The target was an anti-sigma factor antagonist from Micromonosporaceae.

Target sequence: MPDEIVTNLDRDAGTTTVALQGEVDVLTVDQVRVALEEALAVRPREIVVELRDLSFIDSTGLGALIFGFQRARDAGIRFRLAHPSRPVHQILMLSGLLEVVEVTL

Starting nanobody sequence: EVQLVESGGGLVQPGRSLTLSCAASGFTVSIFNMGWYRQAPGKQRELVAAILGDETVYADSVKGRFTISRDNAKNSIYLQMNSLRPEDTALYYCAAFEVSRRAEFYWGQGTQVTVSS

Co-folded model of the target and the binder:
């Protein structure tokens, strides 16, 4: 069984938080997609993806985050990434994705 | 060793199409985030289109006109550019990047696209 990488799907005052931990890769990325689909189904005002405890993310994981962002945008739901590691933040900056996805440090 | 080689640039008239190619070696394109970037004279390099896992993202200025694609058998990505405009004139770069334990970003040398009457 793949390790559990979603520790919390929390709803508070119109905000749904998806907390990620550990490593997101091809073996675990489906958990992220499911959590984001569940968050979208709530139809909150905002989805926050908490990255504080995420130690590794590959291209499939980054794709899953962008999937969630694009679905949220299409539904009028605010979407942001919170507390990315330095490498994650740096790649978002260098790739131009900081102009696409809201990030809070 | 990671290498990216762009081709397909040139001088074209407005309204015409071009296809850019980027041949990768030293890694498998299906594993990395891959993208096309451009830099016009006097401007900062900007995102044109990227493949992130199974998702694609486009800059607003090219959405609906440009299409990024991947061919795993040829270890290559492409940018189909339709309805070209003078403001698309730029040096176009292929890039590959990974967000593992550190940010790693790899660039090609670029291919020039000039859209002029």
């Amino acid at each position: 069984m793949p390790d559990e990488i979603v520790t919390n799907l929390d709803r508070d005052a119109g905000t749904t938080t998806v907390a990620l931990q550990g490593e997101v890769d091809v073996l675990t990325v489906d958990q992220v997609r499911v959590a984001l689909e569940e968050a979208l189904a709530v139809r909150p005002r905002e989805i926050v993806v908490e990255l504080r405890d995420l130690s590794f993310i590959d291209s499939t994981g980054l794709g899953a985050l962008i999937f969630g962002f694009q679905r949220a945008r299409d539904a009028g739901i605010r979407f942001r990434l919170a507390h990315p590691s330095r490498p994650v933040h740096q790649i978002l900056m260098l790739s131009g994705l900081l102009e696409v996805v809201e990030v809070t440090l | 060793e990671v290498q990216l080689v762009e081709s397909g640039g040139g001088l074209v008239q407005p309204g015409r199409s071009l296809t850019l190619s980027c041949a990768a070696s030293g890694f498998t394109v299906s594993i990395f985030n891959m993208g096309w970037y451009r830099q016009a004279p006097g401007k900062q390099r900007e995102l044109v289109a990227a493949i992130l896992g199974d998702e694609t993202v486009y800059a607003d200025s090219v959405k609906g006109r440009f299409t990024i694609s991947r061919d795993n058998a040829k270890n290559s990505i492409y940018l189909q550019m339709n309805s070209l405009r003078p403001e698309d004139t730029a040096l176009y770069y292929c890039a590959a990047f990974e967000v593992s334990r550190r940010a790693e970003f790899y660039w090609g040398q670029g291919t020039q696209v000039t859209v002029s009457s």

Every structure and binding outcome here came from prediction, and none was measured.

The first mutant combined p.Glu55Leu in the binder's CDR2 with p.Ser100Phe in CDR3. Glu55 had formed a salt bridge with target Arg33 and rested against Gly63 and Phe67, while Ser100 had touched target Phe56. Predicted affinity decreased, so the starting design remained the running best. The binder shifted, with Leu55 meeting target Val100 and Phe100 finding no steady partner. Either mutation could have caused the loss.

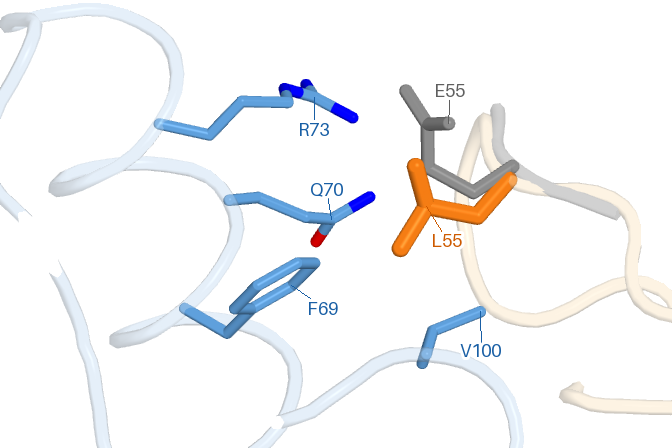
Mutation p.Glu55Leu, with the old side chain gray, the new one orange, and target Phe69, Gln70, Arg73 and Val100 blue. Here and below, any dashes link polar atoms that lie close in one sampled model; the text counts only contacts that most of the models share.

Next came p.Arg101Ser and p.Phe105Trp, both in CDR3. Arg101 had paired with target Glu23, and Phe105 had lain against target Leu94 and Ser95. Predicted binding was far weaker, and the pair was dropped. The binder could no longer be placed reliably, so crowding by the larger ring and loss of the salt bridge were only possible explanations.

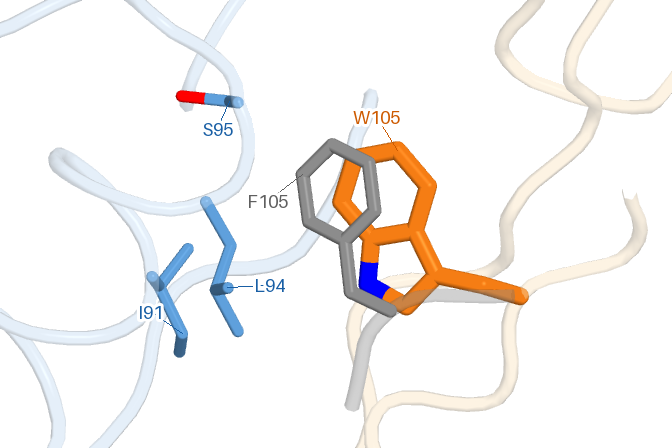
Mutation p.Phe105Trp beside target Ile91, Leu94 and Ser95.

With p.Ala103Ile, the change fell on a CDR3 alanine that had touched target Gln90 and Ile91. Predicted affinity increased, making this the running best. Ile103 spanned target Ile91, Leu94 and Ser95, and the binder shifted, its Asn33 now hydrogen bonding to target Ser59. The larger, branched side chain probably covered this mostly hydrophobic helix surface better than a methyl group could.

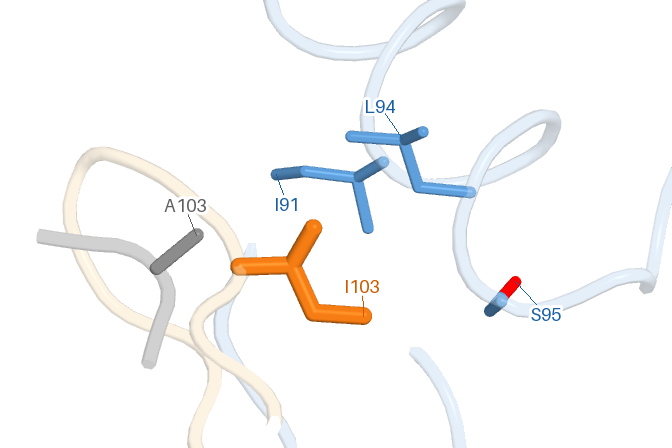
Mutation p.Ala103Ile with target Ile91, Leu94 and Ser95.

On that background, p.Asn33Leu replaced the CDR1 residue bonded to target Ser59. The predicted effect was strongly negative, and asparagine stayed. Leu33 only grazed target Ser95. Leucine was similar in size but had no amide, which suggested that the hydrogen bond mattered.

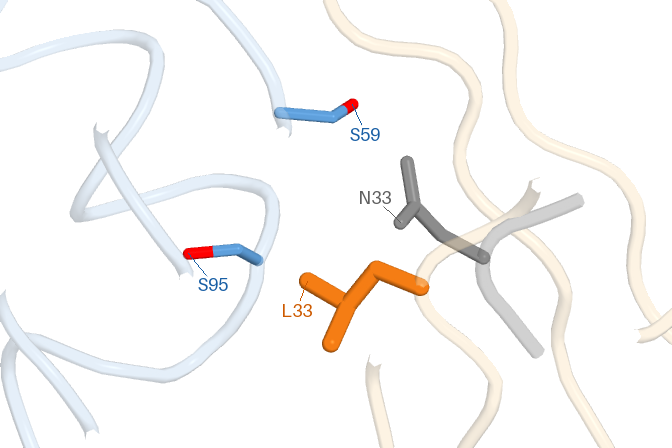
Mutation p.Asn33Leu with target Ser59 and Ser95.

Mutations p.Glu55Val and p.Arg101Pro replaced the binder's salt-bridge partners for target Arg33 and Glu23. Glu55 had also touched target Gly63, Ile66 and Phe67, and Arg101 had touched target Phe56. The pair was predicted to be tolerated, leaving the running best unchanged. Val55 still met target Gly63 and Phe67, while Pro101 made no lasting contact. Apparently neither salt bridge was essential.

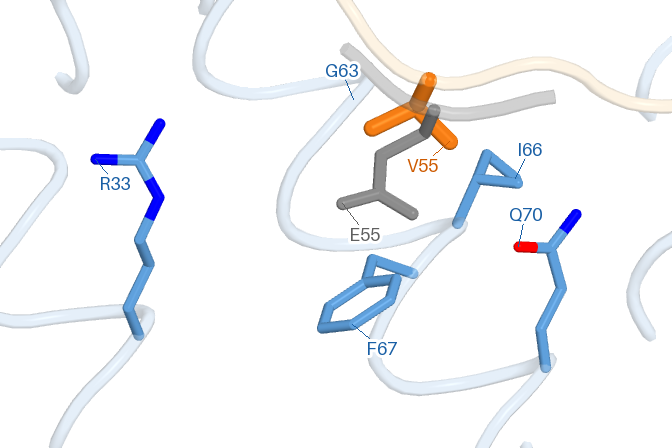
Mutation p.Glu55Val near target Arg33, Gly63, Ile66 and Phe67.

In CDR2, p.Leu52Tyr came with p.Tyr58Val. Leu52 had nestled against target Ile66 and Leu97, whereas Tyr58 had only brushed target Arg73 and Val100. This mutant was computed to be highly unfavorable and was set aside. Tyr52 kept the leucine's partners and added a hydrogen bond to the backbone of target Ser95, while Val58 had no steady contact. The contacts did not explain so large a loss.

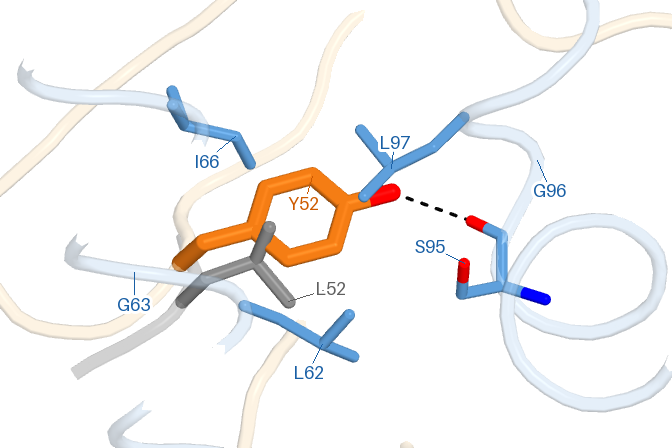
Mutation p.Leu52Tyr among target Ile66, Ser95 and Leu97.

Back in CDR3, p.Ser100Pro and p.Arg102Lys altered two lightly engaged residues. Ser100 had skimmed target Phe56, Ile57 and Ile91, and Arg102 had skimmed only that Ile91. Predicted binding was weaker, and neither mutation was kept. Pro100 grazed target Phe56, and Lys102 had no stable partner. Proline may have constrained the loop, although its effect was not isolated.

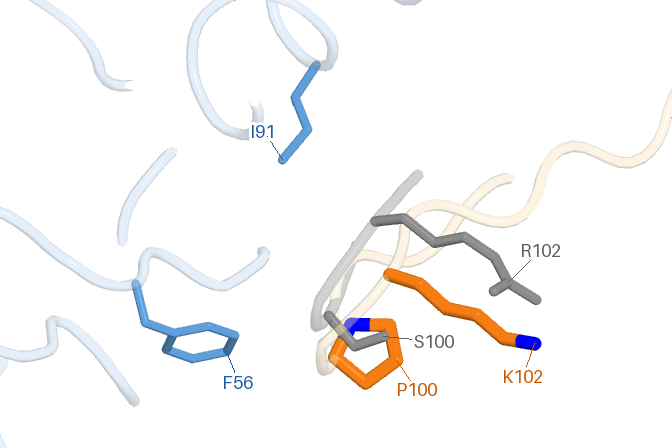
Mutations p.Ser100Pro and p.Arg102Lys with target Phe56 and Ile91.

Another mutant joined p.Val99Phe to p.Arg101Gly. Val99 had sat against target Asp58, Ser59, Leu62 and Ile91, its backbone hydrogen bonded to that serine, and Arg101 had engaged target Glu23 and Phe56. Predicted affinity decreased, so the running best stood. Phe99 met target Leu62, Ile91 and Ser95, while Gly101 brushed target Phe56. The bond to target Ser59 was gone, a plausible cause of the decline.

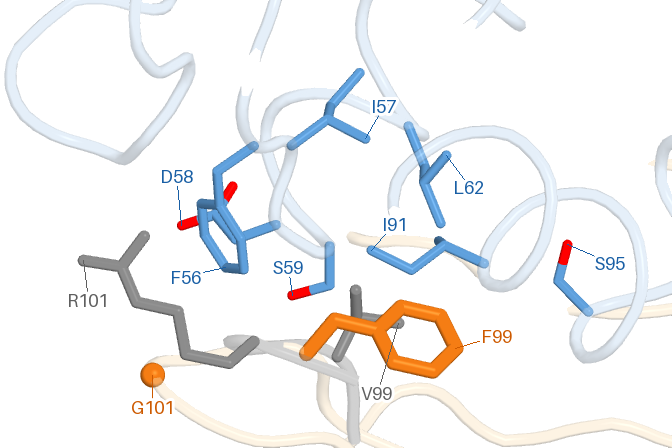
Mutations p.Val99Phe and p.Arg101Gly with target Phe56, Ser59, Leu62 and Ile91.

Then p.Arg101Gly was paired with p.Gly53Ser. The arginine's partners were again target Glu23 and Phe56, while Gly53 in CDR2 had no steady contact. The combination was predicted to be advantageous and became the running best. Gly101 formed a backbone-to-backbone hydrogen bond with target Ile57, and Ser53 lightly touched target Ser59, Thr60 and Gly63. Glycine's flexibility may have let CDR3 approach the target loop, though the credit belonged to the pair.

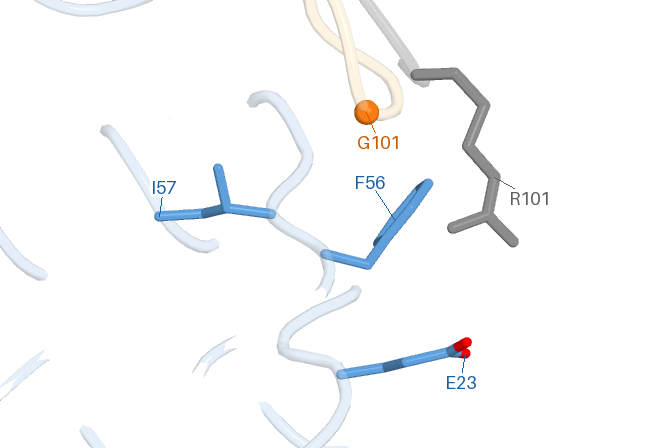
Mutation p.Arg101Gly with target Glu23, Phe56 and Ile57.

The following mutant carried p.Val57Tyr and p.Gly101Met. In CDR2, Val57 had leaned on target Leu97 and Val100, while Gly101 had held the backbone bond to target Ile57. Predicted affinity decreased sharply, and both mutations were discarded. No dependable arrangement of the complex emerged. Added bulk at either site might have prevented a close fit.

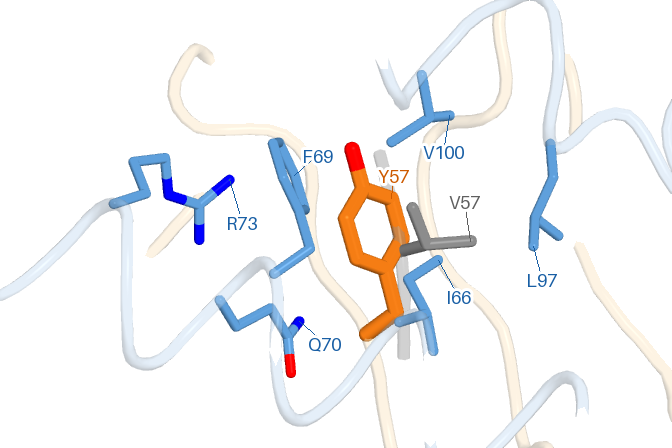
Mutation p.Val57Tyr near target Ile66, Phe69, Leu97 and Val100.

On its own, p.Val57Ile added one carbon to the same valine beside target Leu97 and Val100. Predicted binding was essentially unchanged, so valine stayed. The isoleucine kept both partners and reached target Ile66 and Phe69, while binder Leu52 traded target Leu97 for Leu62. There seemed to be room here, but little reward for filling it.

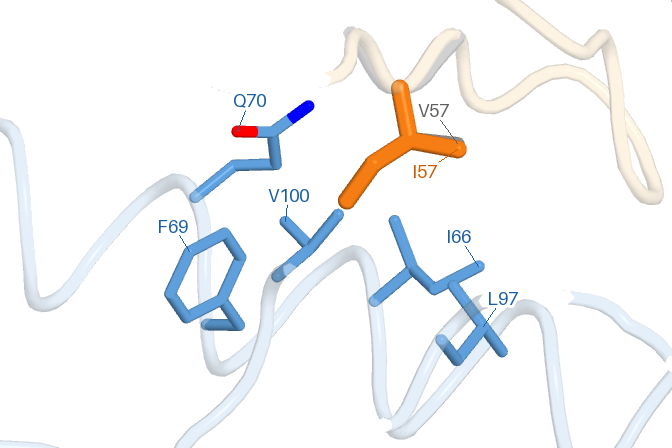
Mutation p.Val57Ile among target Ile66, Phe69, Leu97 and Val100.

Mutations p.Val99Leu and p.Ile103Pro came together. Val99 had touched target Asp58, Ser59 and Ile91, with backbone hydrogen bonds to the serine, and Ile103 had covered target Ile91, Leu94 and Ser95. The pair was predicted to be severely damaging and was not retained. Leu99 met target Leu62 and Ile91, Pro103 kept only target Leu94, and the backbone bonds to target Ser59 and Ile57 vanished. Together, the mutations probably unseated CDR3.

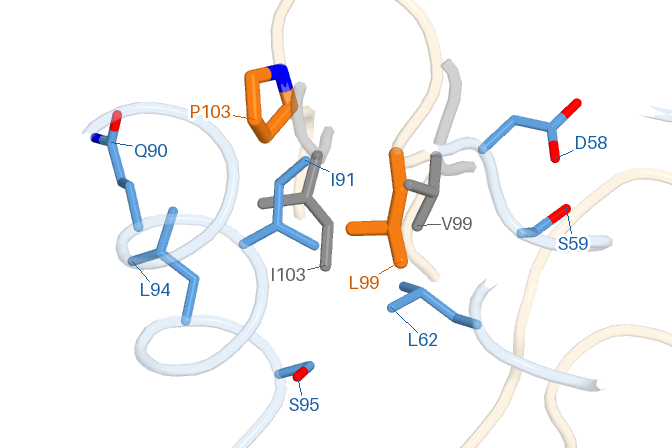
Mutations p.Val99Leu and p.Ile103Pro with target Ser59, Leu62, Ile91 and Leu94.

Next were p.Glu55Phe and p.Ser100Glu. In the running best, Glu55 lay against target Ile66 and Phe67, and Ser100 skimmed target Phe56, Ile57 and Asp58. Predicted binding was much weaker, and the mutant was dropped. Its placement was too uncertain to read contacts from. A bulky ring at binder position 55, or a new negative charge near target Asp58, might have been responsible.

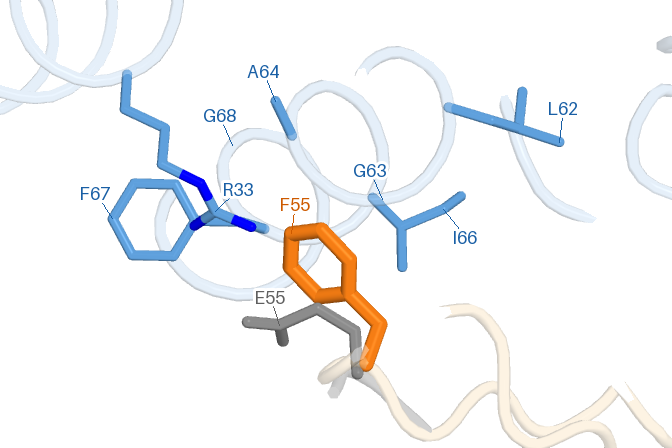
Mutation p.Glu55Phe with target Arg33, Ile66 and Phe67.

Mutation p.Leu52Ile was then tried with p.Val99Phe. Leu52 had touched target Leu97, and Val99 had engaged target Asp58, Ser59 and Ile91. The predicted effect was neutral, and the running best held. Ile52 met target Ile66, while Phe99 reached target Leu62 and Ser95 and this time preserved the backbone bonds to Ser59. Those gains may have been offset as binder Gly101 lost its hydrogen bond and Ile103 lost some helix contact.

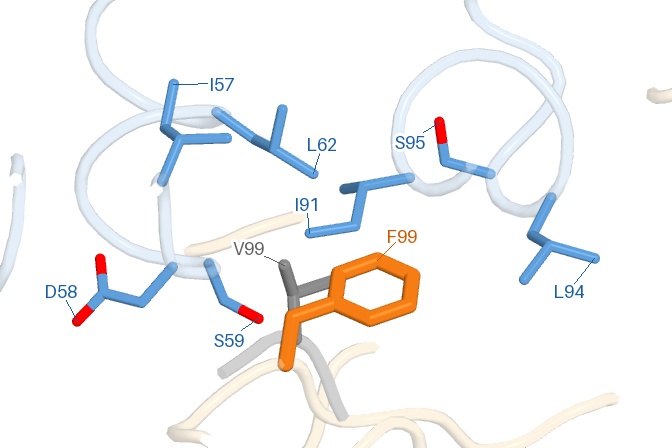
Mutation p.Val99Phe among target Asp58, Ser59, Leu62, Ile91 and Ser95.

The same p.Leu52Ile also came with p.Ser100Leu, replacing the leucine beside target Leu97 and the serine that skimmed target Phe56, Ile57 and Asp58. This mutant was computed to be favorable and took over as the running best. Ile52 settled against target Leu62 and Ile66, Leu100 against target Phe56, and binder Glu55 against target Gly63. Better hydrophobic packing was the likely reason, though neither mutation was tested alone.

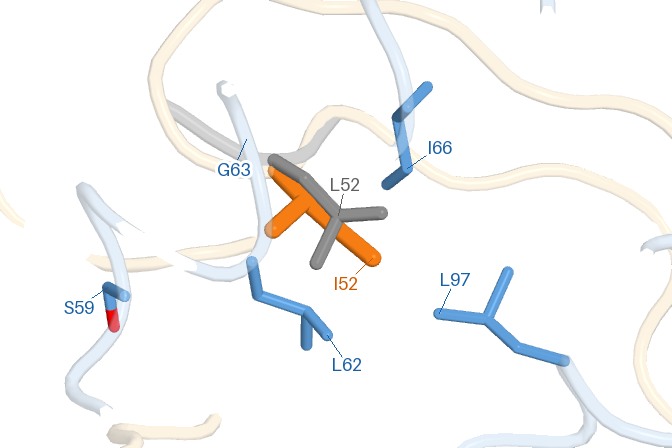
Mutation p.Leu52Ile with target Leu62, Ile66 and Leu97.

From there, p.Leu100Met and p.Ile103Asn changed the leucine on target Phe56 and the isoleucine across target Ile91, Leu94 and Ser95. A large decrease in predicted affinity ruled the pair out. Met100 met target Asp58 instead, Asn103 kept only target Ile91, and binder Gly101 lost its backbone bond. A polar amide probably suited the hydrophobic helix face poorly, though methionine may have contributed.

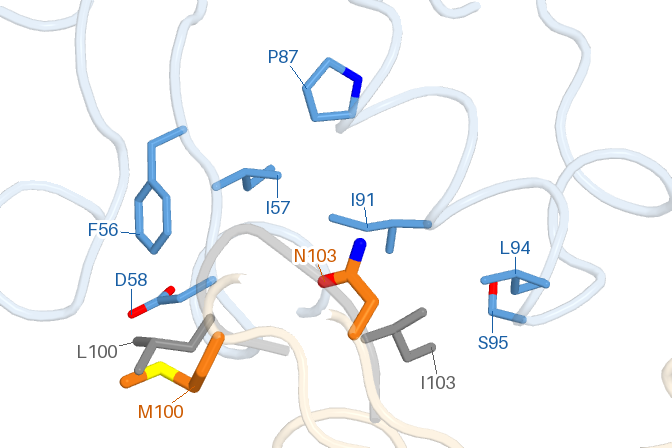
Mutations p.Leu100Met and p.Ile103Asn with target Phe56, Asp58, Ile91 and Leu94.

Mutation p.Glu98Lys reversed the charge of a CDR3 residue that had hydrogen bonded to target Ser59. It was predicted to be tolerated, without displacing the running best. Lys98 only grazed the serine. This particular bond seemed dispensable, perhaps because binder Asn33 and Val99 still held the same partner.

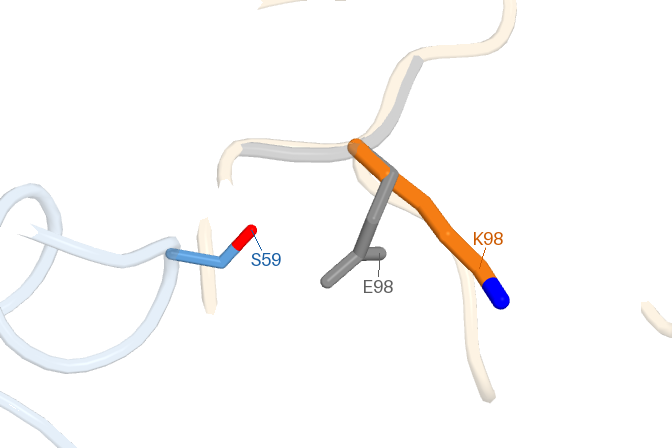
Mutation p.Glu98Lys beside target Ser59.

In CDR2, p.Thr56Val replaced a threonine whose backbone had hydrogen bonded to target Gln70. Predicted affinity stayed about level, and threonine was retained. Val56 made the same bond, which presumably had no need of the side-chain hydroxyl.

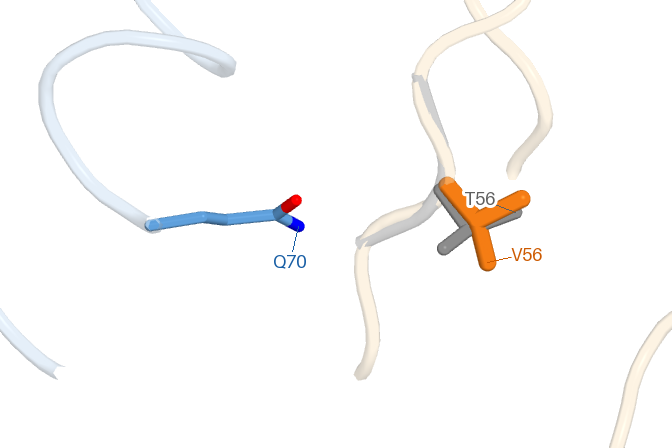
Mutation p.Thr56Val beside target Gln70.

With p.Gly101Ser, a small side chain was added to the glycine bonded to the backbone of target Ile57. The predicted effect was negative, so glycine stayed. Ser101 lost that bond and merely brushed target Phe56, while binder Leu100 left that ring and Ile52 left target Leu62. This arrangement of the loop probably depended on a backbone shape most easily adopted by glycine.

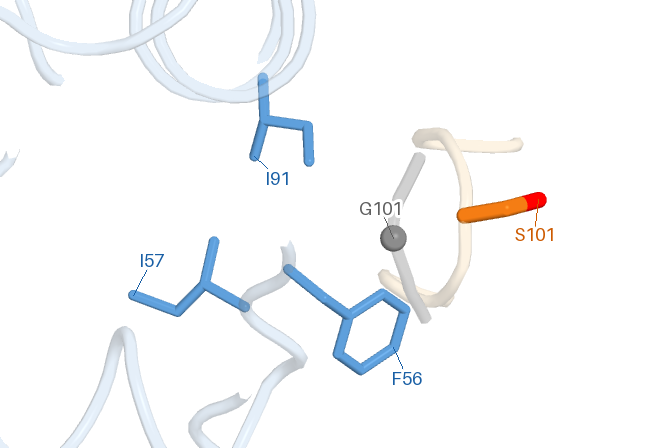
Mutation p.Gly101Ser with target Phe56, Ile57 and Ile91.

The overall best design therefore carried p.Leu52Ile, p.Gly53Ser, p.Ser100Leu, p.Arg101Gly and p.Ala103Ile. Its predicted binding was far stronger than that of the starting nanobody, and its interface was modelled with confidence.

Final sequence: EVQLVESGGGLVQPGRSLTLSCAASGFTVSIFNMGWYRQAPGKQRELVAAIISDETVYADSVKGRFTISRDNAKNSIYLQMNSLRPEDTALYYCAAFEVLGRIEFYWGQGTQVTVSS

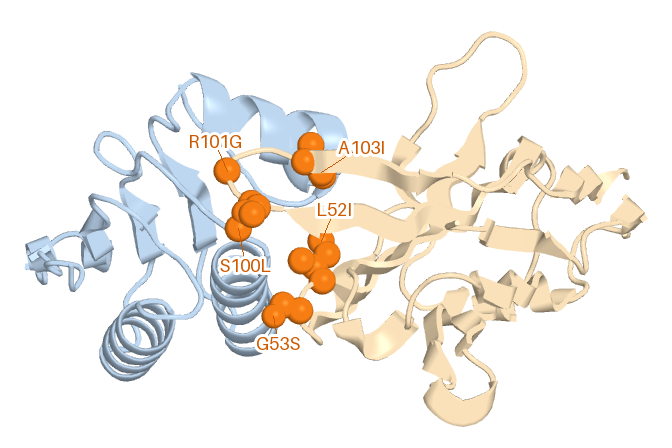
The whole final complex, with the target pale blue, the binder pale orange and the side chains that differ from the start as orange spheres.

So what did this target want from a binder? The predictions favored a polar anchor surrounded by moderately sized hydrophobic side chains. The anchor came from the amide of binder Asn33 and the backbone of Val99, both bonded to target Ser59, with flexible Gly101 bonded to target Ile57. Around it, binder Ile103 and Phe105 covered the target helix near Leu94, and binder Leu100 covered target Phe56. In CDR2, Ile52 met target Leu62 and Ile66, and Val57 met target Leu97 and Val100.

Charge seemed to matter less, since the salt bridges and binder Glu98 could be given up at little predicted cost. The clearest things to avoid in the binder were leucine at 33 and, once the backbone bond had formed, even a serine in place of Gly101. With less certainty, because the mutations came in pairs, the predictions also disfavored proline or a polar residue at binder position 103, aromatic rings at 52, 55 and 57, and tryptophan at 105.